Q: A methionine ringed by binder side chains marks this mostly helical site on a DUF1476 family protein from Rhodobacterales. The binder is a nanobody, numbered sequentially rather than by an antibody scheme.

Target sequence: MTTFDDREAAFENKFAHDETMKFAATARACKRVALWVARCLGMGREDAENYAQNLMMDDIHEAGHSDFMARLRQDLRGRIPDADLHRKMDEELATAMDEIQSDPSLNPA

Starting nanobody: EVQLVESGGGLVQPGGSLRLSCAASDYLSSFLLIGWYRQAPGKGREFVAAIDRGGRTKYADSVKGRFTISRDNSKNTVYLQMNSLRAEDTAVYYCAALSNDYNANLYWGQGTQVTVSS

This is the structural model for those sequences.
């Protein structure tokens, strides 16, 4: 059985030659996780969009996105276990990657 | 479909200035973020500057104080004013934008070359 680190390494190797696809998948996942957290916090639509925008702007040049995840945890104040937050991020990354790879307009030859 | 067209690149001496433009085919309010990345030969793309829908700006440490991002919503255009240019600023500069929707689609321009050489 492949470890989590082996799966992450294989994912990064598959996309190593196309940084633009990695940016796209990560941006999509980050927005969706931020919107999900905003919903957990009871924000309305406009406030949720502003929340996501501010988080993504603050994280725009952060490698690894650790500050992004830390601020989500801080804002949640324990409403969601850390493990569930990380699972949501992993799910959204996998979903975003599949969507981008499956769409010819987003994955030009 | 969203298109981003960069212009304003060129050859300039160290200490010189250039202004890059990024014309978008859609209203700037349709993007949650729009900004500039650059890529030197043999290197990955690196963040340079971004501006959000509210006008808040962010800069890479390497360009802070020398580069200024701005926008003109009536022209659907974002600008990068680059002052005090150095040899290490030589790169292809790309405009990038994220759509303001659930998919957060990432769009790139084709790039404009900036060369800083004496």
């Amino acid at each position: 059985m492949t470890t989590f680190d082996d799966r992450e390494a294989a994912f990064e190797n598959k996309f190593a030659h196309d940084e633009t696809m990695k940016f796209a998948a990560t941006a999509r996942a980050c927005k969706r996780v931020a919107l999900w957290v905003a919903r957990c916090l009871g924000m309305g639509r406009e406030d949720a969009e502003n929340y996501a925008q501010n988080l993504m702007m603050d994280d725009i040049h952060e490698a690894g996105h650790s500050d992004f995840m830390a601020r989500l945890r801080q804002d949640l104040r324990g409403r969601i276990p850390d493990a569930d937050l990380h699972r949501k991020m992993d799910e959204e990354l996998a979903t975003a990657m599949d969507e981008i790879q499956s769409d010819p307009s987003l994955n030009p030859a | 479909e969203v298109q981003l067209v960069e212009s304003g690149g060129g050859l300039v001496q160290p200490g010189g200035s250039l202004r890059l433009s990024c014309a978008a085919s859609d209203y700037l309010s349709s993007f949650l973020l729009i900004g500039w990345y650059r890529q030197a030969p043999g290197k990955g793309r690196e963040f340079v500057a971004a501006i959000d829908r509210g006008g808040r700006t962010k800069y890479a440490d390497s360009v802070k104080g020398r580069f200024t991002i701005s926008r003109d919503n009536s022209k659907n255009t974002v600008y990068l004013q680059m002052n005090s240019l150095r040899a290490e600023d030589t790169a292809v500069y790309y405009c990038a934008a994220l759509s303001n929707d659930y998919n957060a689609n990432l769009y790139w321009g084709q790039g404009t070359q900036v060369t800083v050489s004496s």

How do they meet?

A: The binder's CDR1 and CDR2 surround that methionine, Met57. Its framework covers target Phe23 and Ile60, while CDR3 runs along the target's basic Arg28, Lys31 and Arg32. Every structure and effect on binding here is predicted by computation, not measured.

Q: The first step puts serine in place of the binder's Asp52, proline in place of Tyr59 and phenylalanine in place of Ala104. What happens?

A: The design ranks far lower. Originally, Asp52 rests against target Gln53 and Met57, Tyr59 grazes target His61, and Ala104 meets target Lys31. The variant cannot be placed reliably, so no single substitution can be blamed.

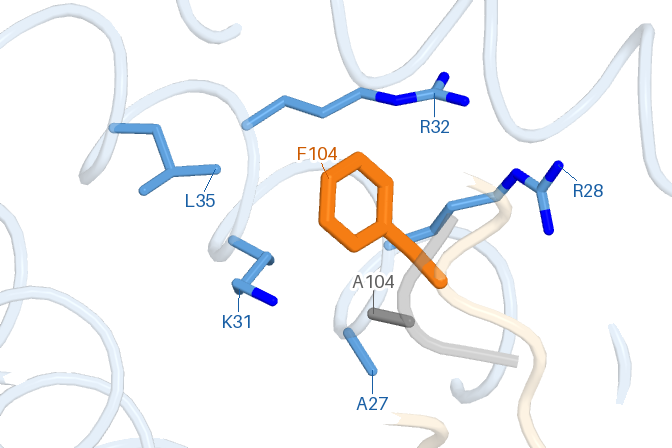
Phenylalanine (orange) in place of Ala104 (gray), with target residues including Arg28, Lys31 and Arg32 in blue. These views use one predicted model apiece and draw its polar contacts as dashes; some don't hold up in repeat predictions, and the text doesn't count them.

Q: What about leucine in place of Ala50 and glutamine in place of Ala104?

A: Binding is predicted to be much worse, with no dependable pose. These alanines lie against target Met57 and Lys31 respectively, and one or both may lack room to grow.

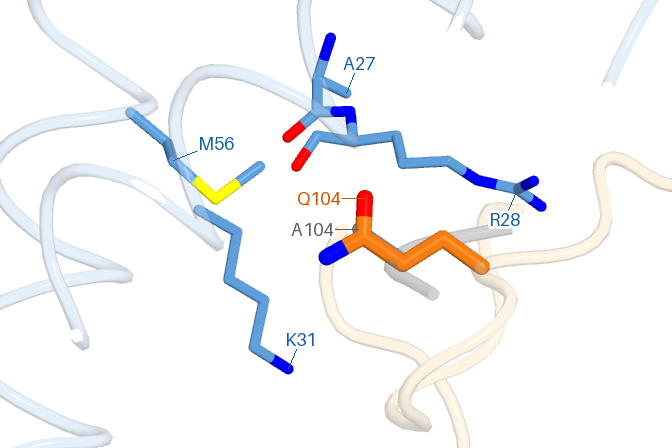
Glutamine in place of Ala104, with target Ala27, Arg28, Lys31 and Met56.

Q: And phenylalanine in place of Asp52, alone?

A: It ranks far lower, leaving the starting design as the incumbent. The pose is uncertain, but an aromatic ring may be too bulky where this CDR2 aspartate fits against target Gln53 and Met57.

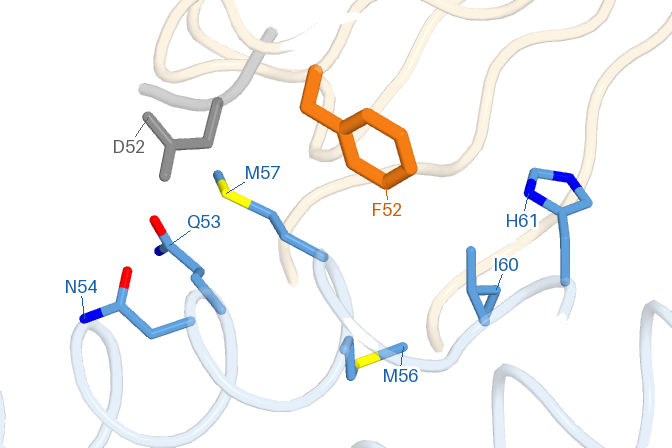
Phenylalanine in place of Asp52, with target residues including Gln53 and Met57.

Q: In CDR1, how does methionine in place of Leu32 fare?

A: It is predicted to strengthen binding and is carried forward. Methionine keeps leucine's contacts with target Gln53 and Met56 and adds target Lys31, plausibly because its unbranched chain reaches farther. Binder Asp52 also gains a hydrogen bond to target Gln53.

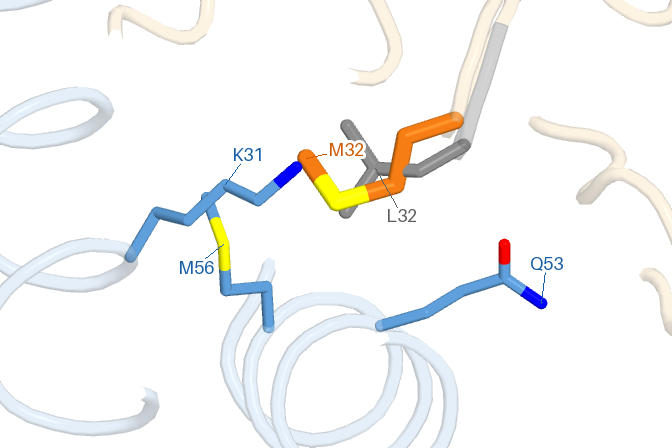
Methionine in place of Leu32, with target Lys31, Gln53 and Met56.

Q: What comes of arginine in place of Tyr102 and aspartate in place of Asn103, in CDR3?

A: The ranking hardly moves, so the incumbent stays. Asp103 turns a hydrogen bond with target Arg32 into a salt bridge, but Arg102 brings positive charge near that same arginine and loses tyrosine's contact with target Leu35. The effects may cancel.

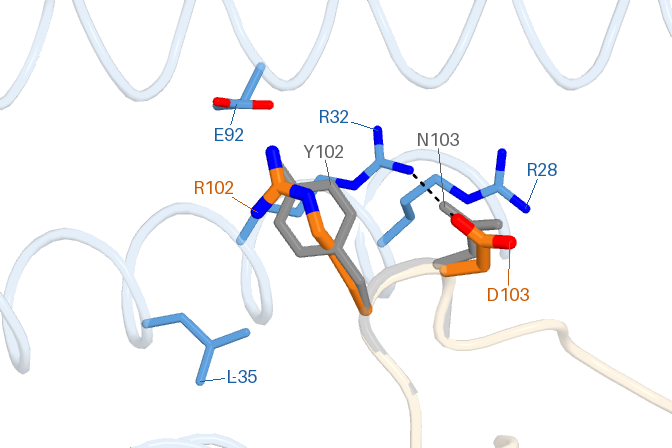
Arginine in place of Tyr102 and aspartate in place of Asn103, with target Arg28, Arg32 and Leu35.

Q: Suppose tyrosine goes in place of Ala50 and methionine in place of Asn103?

A: That ranks far lower and yields no trustworthy pose. Tyrosine may crowd target Met57, and methionine's side chain cannot reproduce asparagine's hydrogen bond to target Arg32. Either could be responsible.

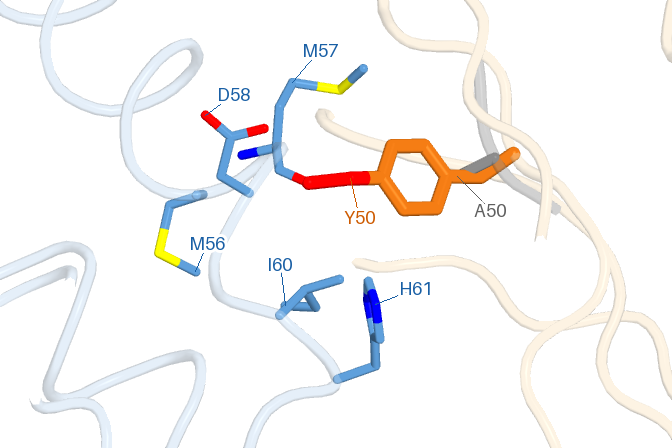
Tyrosine in place of Ala50, with target residues including Met57 and Ile60.

Q: How about methionine in place of Arg53 and glutamine in place of Asn100?

A: The pair is predicted to weaken binding. Binder position 53 only brushes target Gln53 either way, while position 100 goes from skimming target Lys31 and Glu49 to a backbone hydrogen bond with that lysine. These contacts do not explain the decline.

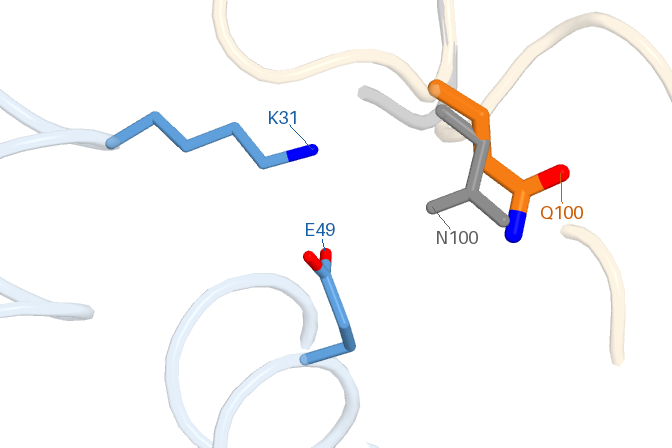
Glutamine in place of Asn100, with target Lys31 and Glu49.

Q: What follows from histidine in place of Met32, methionine in place of Leu33 and aspartate in place of Tyr102?

A: Predicted binding is much worse. His32 hydrogen-bonds to target Lys31 but leaves Met56, while Met33 spreads from target Met57 onto Met56 and Ile60. Asp102 gives up tyrosine's contacts with target Arg32 and Leu35 and sits near target Glu49, so repulsion may contribute.

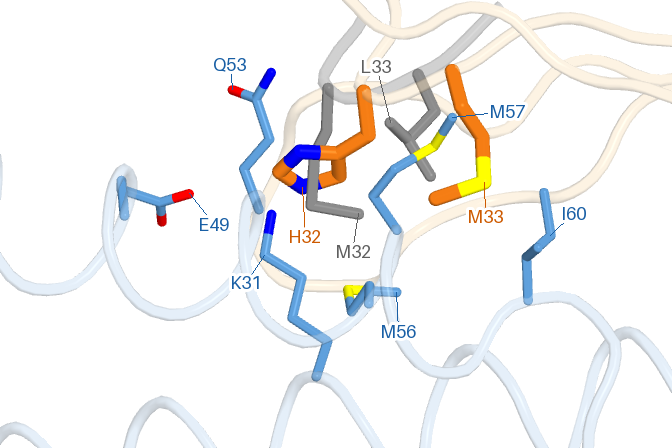
Histidine in place of Met32 and methionine in place of Leu33, with target Lys31, Gln53, Met56, Met57 and Ile60.

Q: And glutamine in place of Arg53, aspartate in place of Asn105 and tyrosine in place of the binder's Leu106?

A: This step ranks lower. Asp105 makes a salt bridge where asparagine hydrogen-bonds to target Arg28, Tyr106 adds target Ala27, and the new glutamine stays peripheral. Losses elsewhere may outweigh the gains: binder Asp52 lets go of target Gln53, and Tyr102 loses its backbone hydrogen bond to target Arg32.

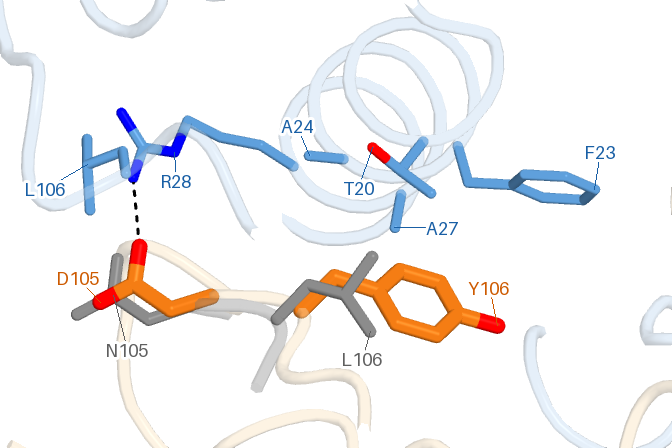
Tyrosine in place of binder Leu106 and aspartate in place of Asn105, with target Phe23, Ala24, Ala27 and Arg28.

Q: What does isoleucine in place of Met32 do?

A: It is predicted to bind worse. Isoleucine still touches target Lys31, Gln53 and Met56, but binder Asp52 loses its hydrogen bond and packing with that glutamine. Branching close to the backbone may disturb the local fit.

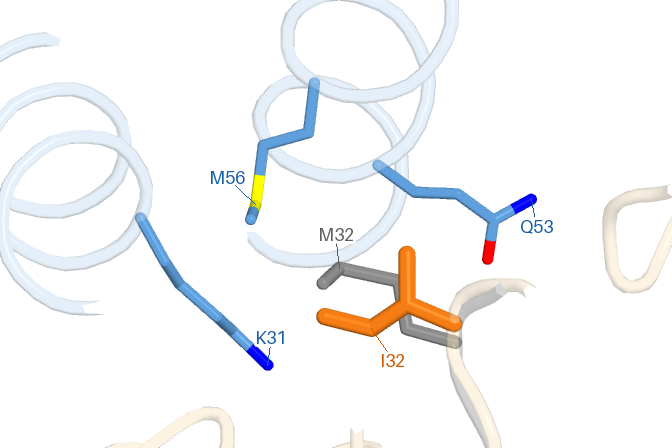
Isoleucine in place of Met32, with target Lys31, Gln53 and Met56.

Q: And leucine in place of Met32, together with aspartate in place of Asn105?

A: The result ranks far below the incumbent. Leucine forfeits the contact with target Lys31, undoing the earlier gain. Asp105 again forms a salt bridge with target Arg28, yet the size of the drop hints that it carries a cost too.

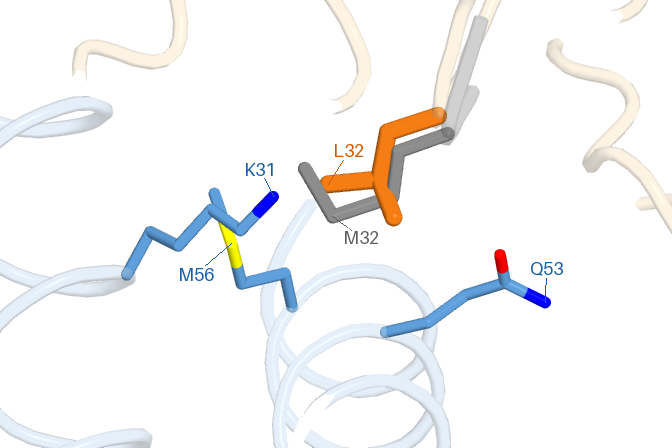
Leucine in place of Met32, with target Lys31, Gln53 and Met56.

Q: What of phenylalanine in place of Leu33 and arginine in place of Tyr102?

A: Predicted binding is essentially unchanged, and neither is kept. Phe33 covers target Met56 and Ile60 as well as Met57. Arg102 may offset that extra hydrophobic packing, since it loses target Leu35 and approaches the target's like-charged Arg32 and Arg39.

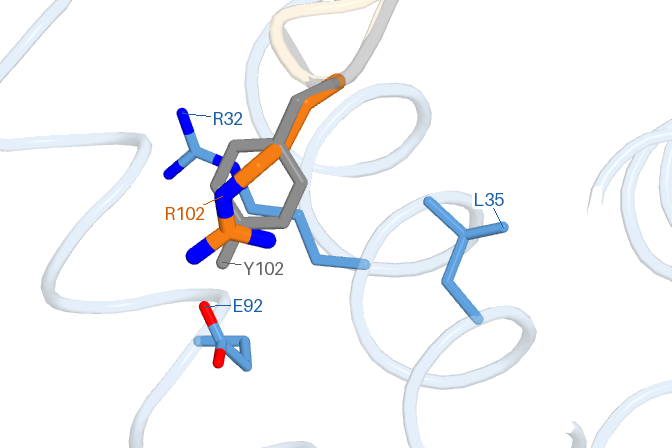
Arginine in place of Tyr102, with target Arg32, Leu35 and Glu92.

Q: How does the design take alanine in place of Asp52, tyrosine in place of Asp101 and glutamine in place of Asn105?

A: It ranks much lower. Ala52 keeps its packing but cannot make aspartate's hydrogen bond to target Gln53, and Gln105 loses the one to target Arg28. Position 101 retains its backbone bond to target Lys31. Backbone bonds shift elsewhere too, so the lost side-chain bonds are only a possible cause.

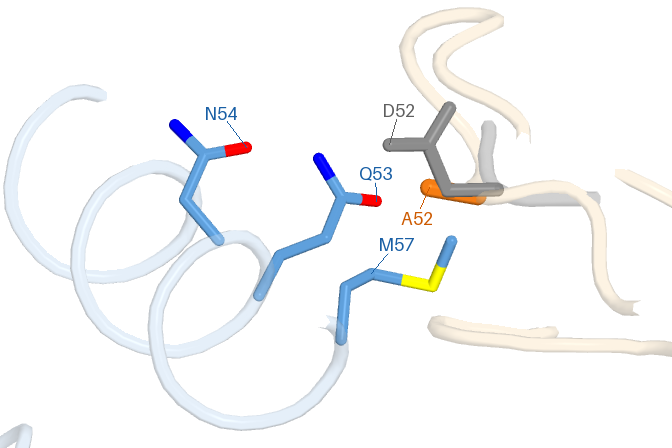
Alanine in place of Asp52, with target Gln53, Asn54 and Met57.

Q: What happens with phenylalanine in place of Leu33, serine in place of Arg53 and valine in place of Asn105?

A: The trio is predicted to bind better and becomes the incumbent. Position 33 shifts from target Met57 to Ile60, and the short Ser53 hydrogen-bonds to target Gln53, which arginine only grazes. Val105 trades the hydrogen bond to target Arg28 for nonpolar contact with target Pro108, while keeping target Leu106.

Binder Arg45 also gains target Glu19 and Phe23, and binder Tyr107 reaches Pro108, although CDR3 loses hydrogen bonds to target Arg32. The credit cannot be divided among the substitutions.

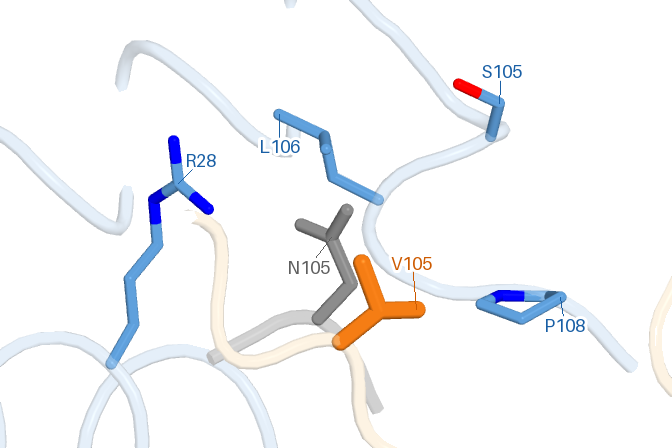
Valine in place of Asn105, with target Arg28, Ser105, Leu106 and Pro108.

Q: And isoleucine in place of Thr57, with phenylalanine in place of the binder's Leu106?

A: They rank about level with the incumbent and are not kept. Binder position 57 remains at the fringe of target Met57. Phe106 adds target Ala27 to Phe23 and Ala24, without evident benefit.

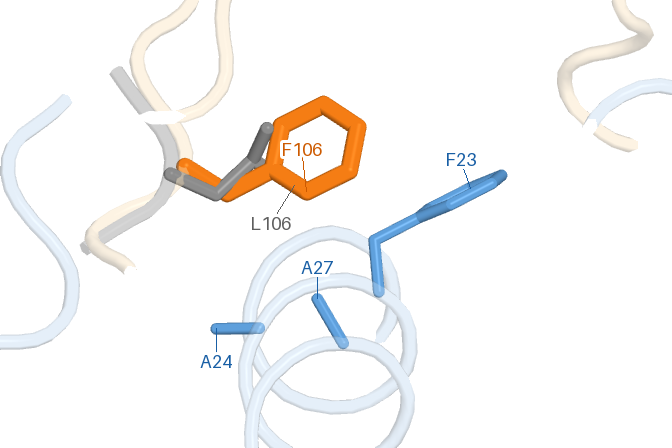
Phenylalanine in place of binder Leu106, with target Phe23, Ala24 and Ala27.

Q: On this incumbent, what do arginine in place of Tyr102 and aspartate in place of Asn103 do?

A: Now the pair ranks higher and is kept. Asp103 gains a salt bridge with target Arg32. Whereas tyrosine leans on that arginine, Arg102 hydrogen-bonds to target Ser105, touches target Leu106 and makes a backbone bond to target Arg28. Binder Asn100 gains a hydrogen bond to target Lys31, though Met32 loses target Lys31 and Met56.

The same pair is neutral in the earlier step, so the intervening substitutions may let Arg102 settle away from like charge.

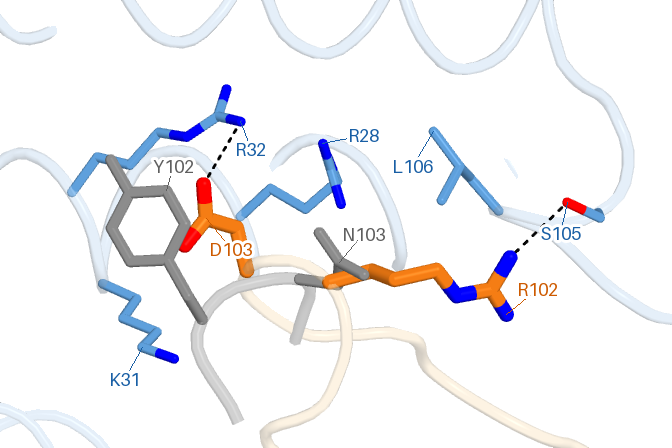
Arginine in place of Tyr102 and aspartate in place of Asn103, with the old binder overlaid on the new pose beside target Arg28, Lys31, Arg32, Ser105 and Leu106.

Q: Which design is best overall?

A: That one, carrying Met32, Phe33, Ser53, Arg102, Asp103 and Val105. It ranks far above the start, and its interface is predicted with confidence.

Final sequence: EVQLVESGGGLVQPGGSLRLSCAASDYLSSFMFIGWYRQAPGKGREFVAAIDSGGRTKYADSVKGRFTISRDNSKNTVYLQMNSLRAEDTAVYYCAALSNDRDAVLYWGQGTQVTVSS

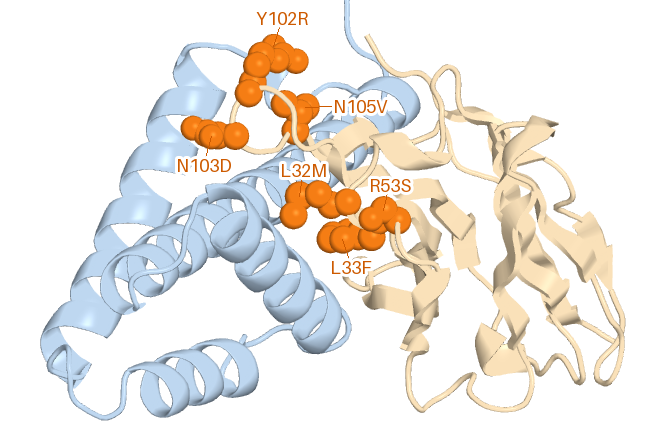
The final complex, with the target pale blue, the binder pale orange and side chains that differ from the start as orange spheres.

Q: What does this target want from a binder?

A: The predictions favor hydrophobic cover with polar partners alongside. Binder Tyr37, Leu106 and Trp108 surround target Phe23, while Phe33 and Phe47 cover the target's Met57 and Ile60 patch, beside a salt bridge from binder Arg56 to target Asp58. At binder position 32, flexible methionine outranks leucine and isoleucine.

Other preferences emerge only in combination. An aromatic residue at binder position 33, a small hydrogen-bonding one at 53 and a nonpolar one at 105 are favored together. With those present, so are an acid at 103 facing target Arg32 and an arginine at 102 reaching toward target Ser105.

The predictions also favor keeping the binder's Ala50, Asp52 and Ala104 and avoiding bulk there, although only phenylalanine at 52 is tested alone. Designs that put position 102 near a like charge, or aspartate at 105, never rank higher, even when they add a salt bridge.